The target is small nuclear ribonucleoprotein Sm D3 from Giardia intestinalis.

Target sequence: MTITAPIQLLFEAIDMCVSVETRTGSIYEGKLVSVEPTLSVTISNCTITHPTGQKETAQTVMLRGSEVRFVSVPNALVDSPVLKQGNRKI

Starting minibinder: QSLRLEFEGAQTLPPFVNAKNIDGIINFYMDQYEFPKIIIDYKNKDKDAEIIAFSKKKISDKDLERIKKALEEAYKKNGFKGKVTVEQIVEQ

Computed backbone of the complex, before any changes:
């Protein structure tokens, strides 16, 4: 399996505030605590915005990688050396 | 301003198993039962842990009890003294 540059960049976003959109269209915003190579992510102090516009909160949310569609990370990562290295195999 | 990353879904890897690590156990069961998400909230002034597993397909009460027992053991090994509850919500 290959860890792509976007996944490597996601590891660099640990401890930063991120926004994760799932395949259901819900948006999970909070602090990125951990990332697995399968793209399973853990978000703390999470605000969940559903497609209906309804909001709820959770102290910790773990999302299975198959449900993750988009992750918004801080723009400071746009110049990361990881984007210049390309993909890595594991 | 933010950088938006698009993903095609999870890549298949062998599950990581760490019996002493709560997150490792939760990730193992999340992969085994294909739970889209798991929410963990601490209640009663952080004395009790509430774990909600969102499932695509209802799992048996017996399997849910196995998960609960494994998490109770993991929490106890990590010094947690309170009640651990595990519930499932079937997601459409």

All structures and binding outcomes here are computed predictions, not measurements.

Is it correct to say that M30V, in the binder's first helix, outperforms the starting design? The start has no reliable bound position, so Met30 has no contacts to name. The variant is predicted to underperform, leaving the start as the incumbent. It finds no definite placement either. Valine's branched side chain suits helices poorly, which may contribute.

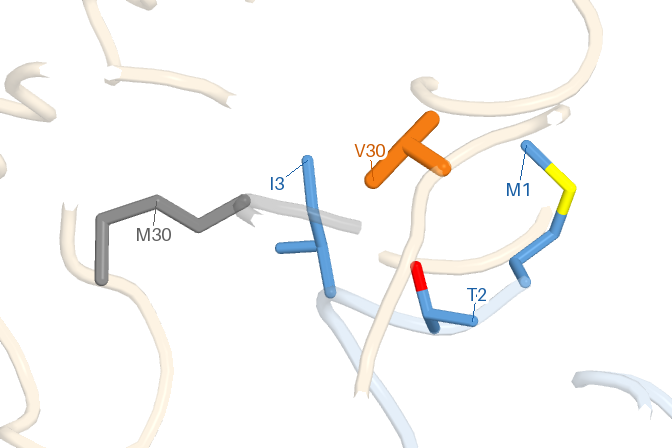
M30V, with the old side chain in gray, the new one in orange, and target Met1, Thr2 and Ile3 in blue. These views use one predicted model apiece and draw its polar contacts as dashes; a bond that most other predictions lack is treated as absent in the text.

Would M30N, at the same helix position, be considered an affinity-maturing swap? No, it erodes predicted affinity, and the docking remains uncertain. Asparagine and valine both form helices less readily than methionine, a possible common cause.

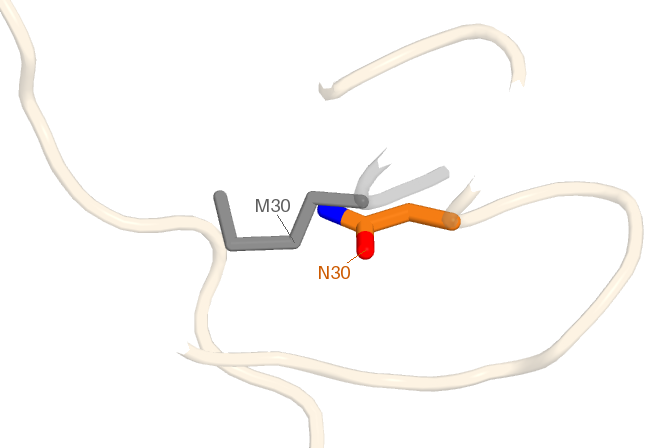
M30N, with no target residue near enough to draw.

Would D41L, replacing an aspartate with no established partner on the binder's second strand, strengthen its grip? No, the modelled grip weakens. Trading a charge for a greasy side chain yields no trustworthy interface to explain why.

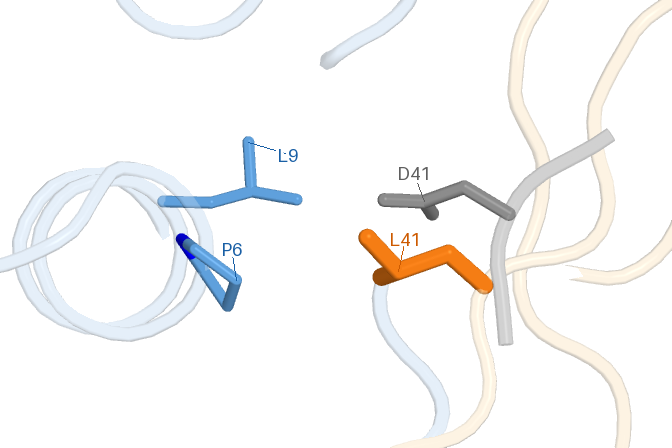
D41L, shown with target Pro6 and Leu9.

Does I39P, on the same strand, improve or worsen binding? Ile39's contacts are likewise unknown. The swap worsens predicted binding, and the binder stays unplaced. Proline lacks the backbone NH used in strand pairing, although losing isoleucine may matter in itself.

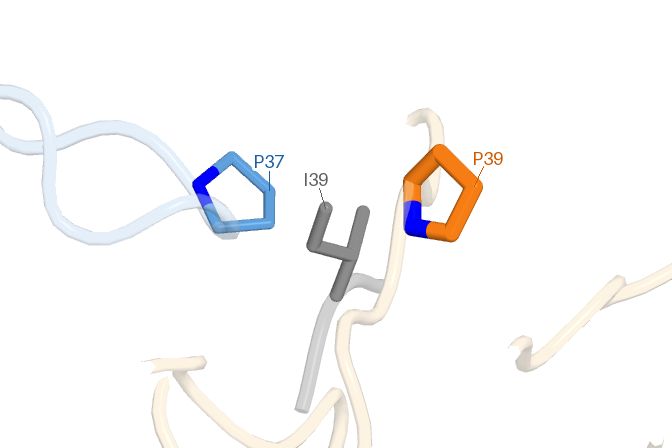
I39P, shown with target Pro37.

Could you let me know whether K37L, removing a second-strand lysine with no assigned contacts, is likely to hurt the interaction? Yes, it is predicted to hurt. Neither version docks convincingly, so the role of the lost positive charge is unclear.

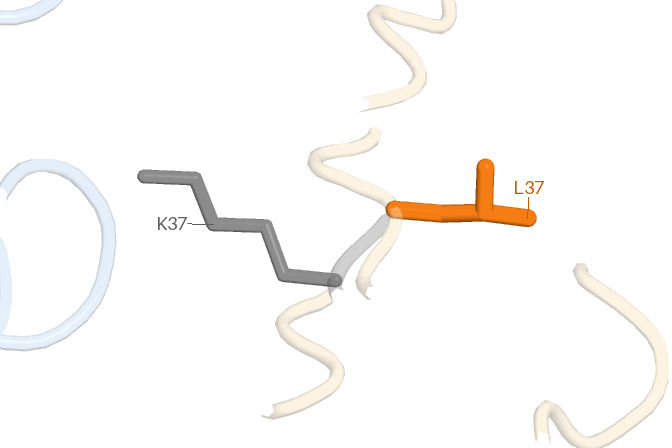
K37L, with no target residue within drawing distance.

Is I39N, which makes that strand's Ile39 polar, expected to increase affinity? No, a decrease is expected, again without a dependable pose. Asparagine, like proline, is a poorer strand former than isoleucine, which could account for both results.

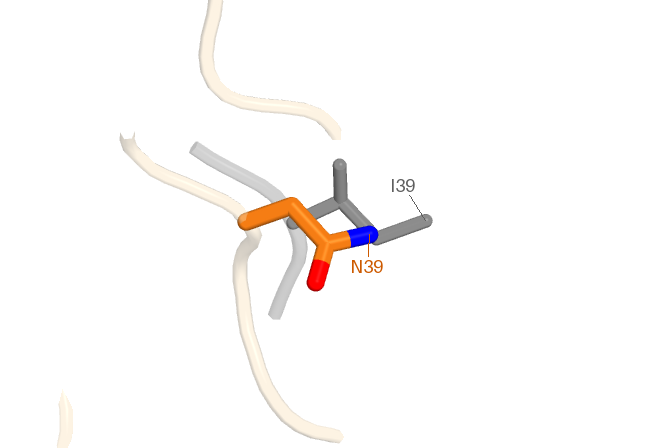
I39N, with no target residue close enough to show.

Is it correct to say that F35Q, replacing a binder loop phenylalanine of unknown contacts, outperforms the incumbent? No, it underperforms in the prediction. The ring might support the binder's own fold, but with the complex unresolved this is conjecture.

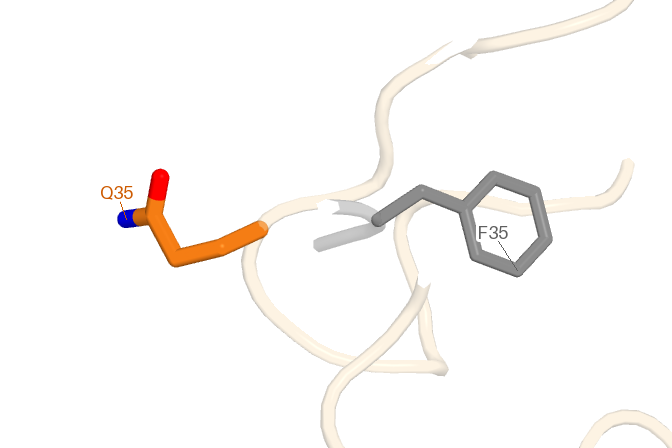
F35Q, with no target residue near enough to appear.

Would I39F, putting an aromatic ring in place of binder Ile39, count as affinity maturation? No, computed affinity falls, and no clear binding mode emerges. Hydrophobicity alone seems insufficient here. Proline, asparagine and phenylalanine all lack isoleucine's branching next to the backbone, a shape that favors strands.

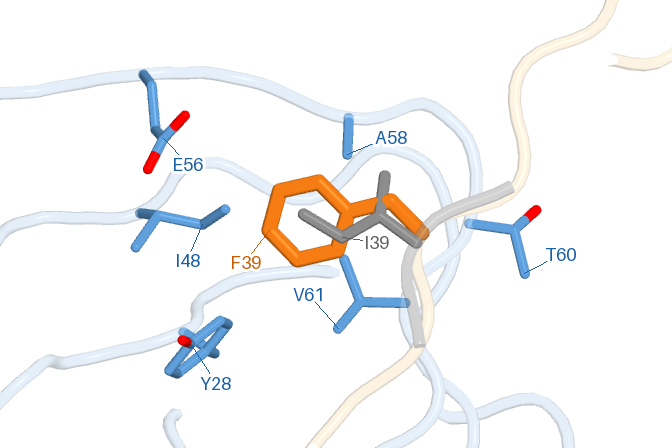
I39F, shown with target residues including Tyr28, Ala58, Thr60 and Val61.

Would L13Y, at a binder loop leucine with no identifiable partner, strengthen the grip? Yes, it strengthens predicted binding, and this variant becomes the incumbent. The binder now takes a definite position, with Tyr13 resting against target Met1. A broad aromatic ring pairs well with methionine and may help anchor the loop.

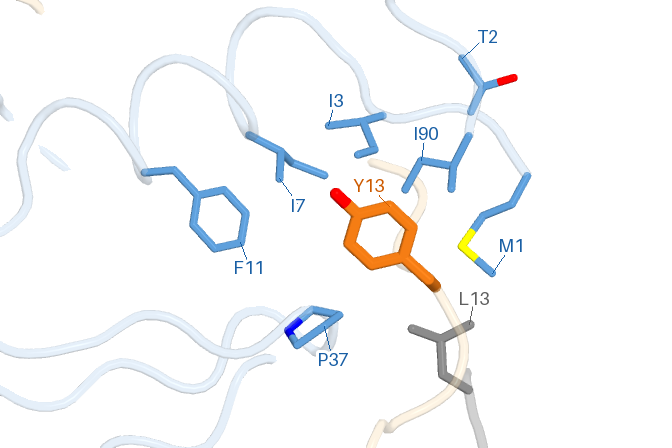
L13Y, shown with target residues including Met1, Thr2, Ile3 and Pro37.

Can you tell me whether D23T, added to L13Y, improves or worsens binding? Asp23, in the binder's first helix, only grazes target Met62. This step greatly worsens predicted binding, and the defined pose is lost. So slight a contact hardly explains the drop. The charge may matter, or threonine may sit badly in the helix.

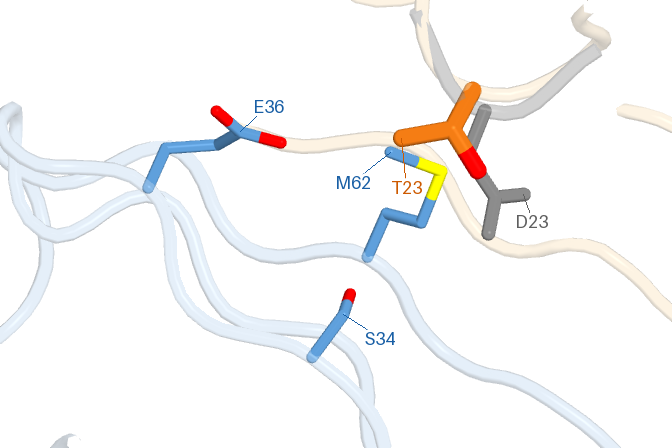
D23T, shown with target Ser34, Glu36 and Met62.

Is I40V likely to hurt the interaction? Ile40, on the binder's second strand, lies against target Thr60, and their backbones share a hydrogen bond. Yes, the swap is predicted to hurt, and the placement becomes unreliable. Valine could make the same backbone bond but is one carbon shorter, suggesting that side-chain reach matters.

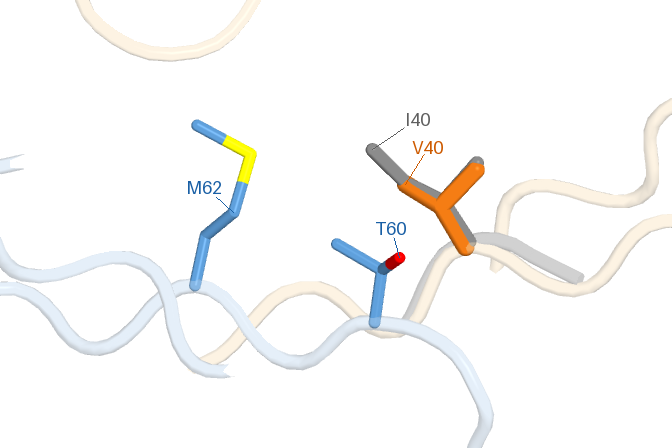
I40V, shown with target Thr60 and Met62.

Is I40M, changing that same neighbor of target Thr60, expected to increase affinity? Yes, a large increase is expected, and the incumbent now carries L13Y+I40M. Met40 keeps both the backbone bond and the packing with Thr60. Elsewhere, binder Tyr13 gains a backbone hydrogen bond with target Pro37, while binder Asp23 hydrogen-bonds to target Ser34 and settles against Met62. Binder Asp41 loses its bond to the backbone of target Gln59. The longer, more flexible methionine may let the whole binder seat better, since its own partner is unchanged.

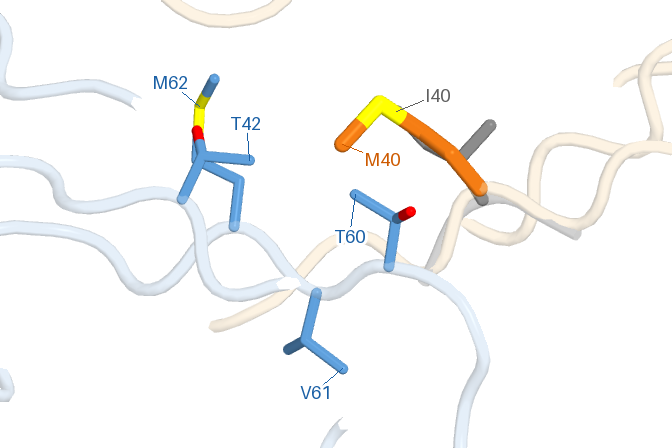
I40M, shown with target Thr42, Thr60, Val61 and Met62.

Is it correct to say that Q11H outperforms the incumbent? Gln11, in a binder loop, brushes target Met1, Thr2, Ile7 and Leu39. No, the variant is predicted to fall far behind, with no credible docking. Those light contacts offer little explanation, though a rigid ring may not fit where flexible glutamine does.

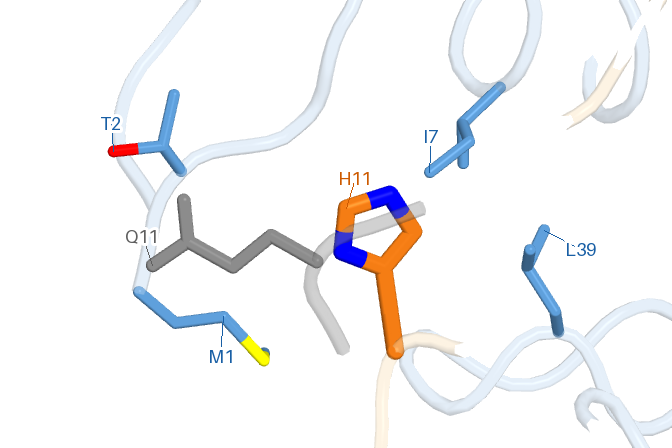
Q11H, shown with target Met1, Thr2, Ile7 and Leu39.

Would R4D be considered an affinity-maturing step? Arg4, on the binder's first strand, forms a salt bridge with target Glu21 and leans on Phe70. No, predicted affinity erodes sharply, and the pose becomes uncertain. Aspartate probably faces Glu21 with a like charge and is too short to cover the ring.

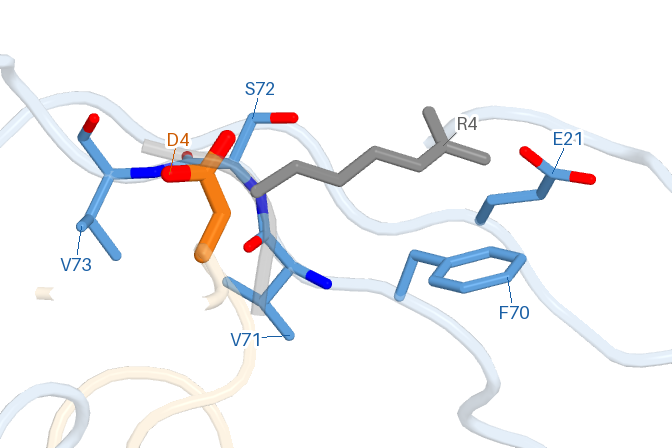
R4D, shown with target residues including Glu21 and Phe70.

Would F7I strengthen the binder's grip? Its loop residue Phe7 nestles among target Pro6, Ile7, Leu10, Val68 and Val71, with a backbone hydrogen bond to Arg69. No, the modelled grip is much weaker, and no new contacts can be trusted. Isoleucine is also hydrophobic, but probably cannot fill this pocket as the larger, flat ring does.

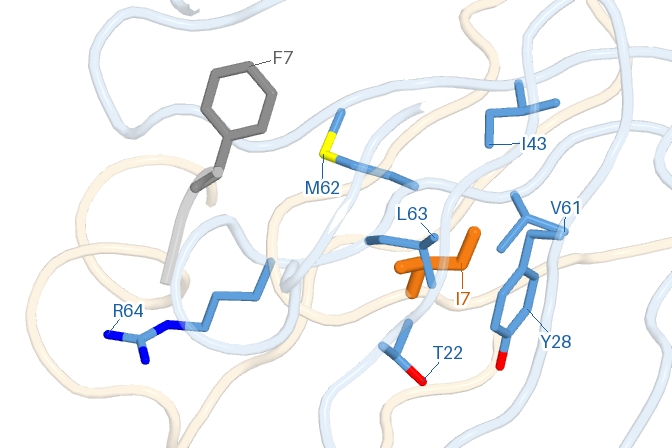
F7I, overlaid on the incumbent's pose, with target residues including Tyr28, Met62, Leu63 and Arg64.

Does L3F improve or worsen binding? Leu3, on the binder's first strand, pairs its backbone with target Val73 and tucks against Val73, Leu77 and Val78. The swap makes computed binding far worse and leaves the binder without a settled position. The ring may crowd a patch sized for leucine and disturb the strand pairing.

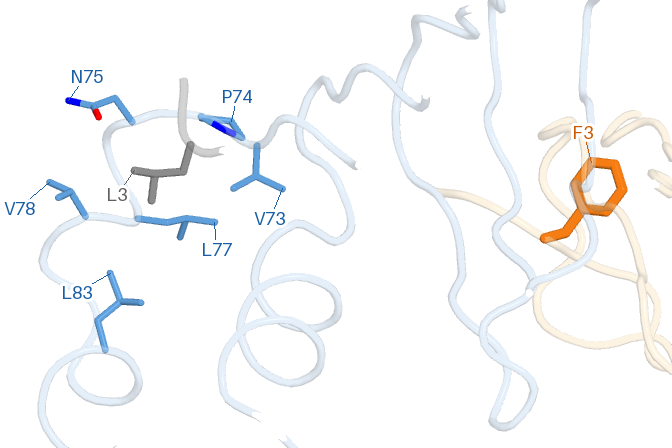
L3F, shown with target residues including Val73, Leu77, Val78 and Leu83.

Could you let me know whether E8S is likely to hurt the interaction? Glu8, in a binder loop, forms a salt bridge with target Arg69. Yes, it is predicted to hurt badly, and the interface is no longer well defined. Serine lacks both the charge and the reach for that bridge, which is the likely cause.

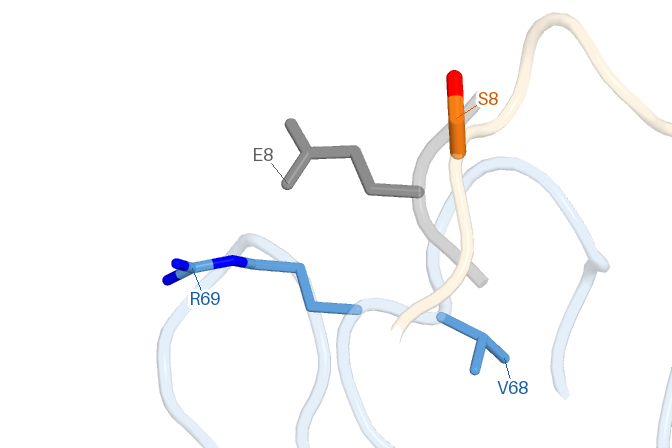
E8S, shown with target Val68 and Arg69.

Which design comes out best overall? It is L13Y+I40M, which has a well-defined modelled interface and is predicted to bind far better than the start.

Its sequence: QSLRLEFEGAQTYPPFVNAKNIDGIINFYMDQYEFPKIIMDYKNKDKDAEIIAFSKKKISDKDLERIKKALEEAYKKNGFKGKVTVEQIVEQ

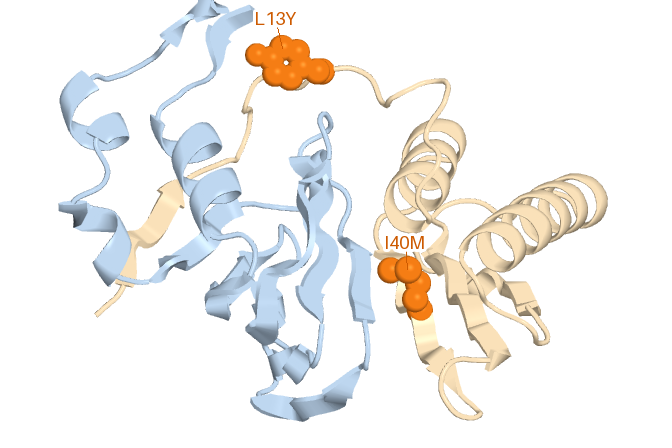
The whole complex, with the target in pale blue, the binder in pale orange and the L13Y+I40M side chains as orange spheres.

What does this target want from a binder? The predictions favor backbone pairing along two target strands. Binder Leu3 and Leu5 pair with target Val73 and Val71, while binder Ile38 and Met40 pair with target Met62 and Thr60. Around the first pairing, they favor closely sized hydrophobic side chains, leucine at binder position 3 and phenylalanine at 7. They also favor complementary charges, with binder Arg4 facing target Glu21 and binder Glu8 facing target Arg69.

The predicted gains come from tyrosine at binder position 13, against target Met1 and Pro37, and from a long, flexible methionine at 40. The binder's first helix covers target Met62 with Asp23, Ile26, Asn27 and Met30, though Ile26 and Asn27 are untested. The predictions also favor keeping binder Gln11, Phe35, Lys37, Ile39 and Asp41 over the alternatives tried, though all but Gln11 are tested only before a reliable pose appears. They argue against breaking the two tested salt bridges, enlarging Leu3, shrinking Phe7, shortening position 40, and putting poor helix or strand formers into those elements.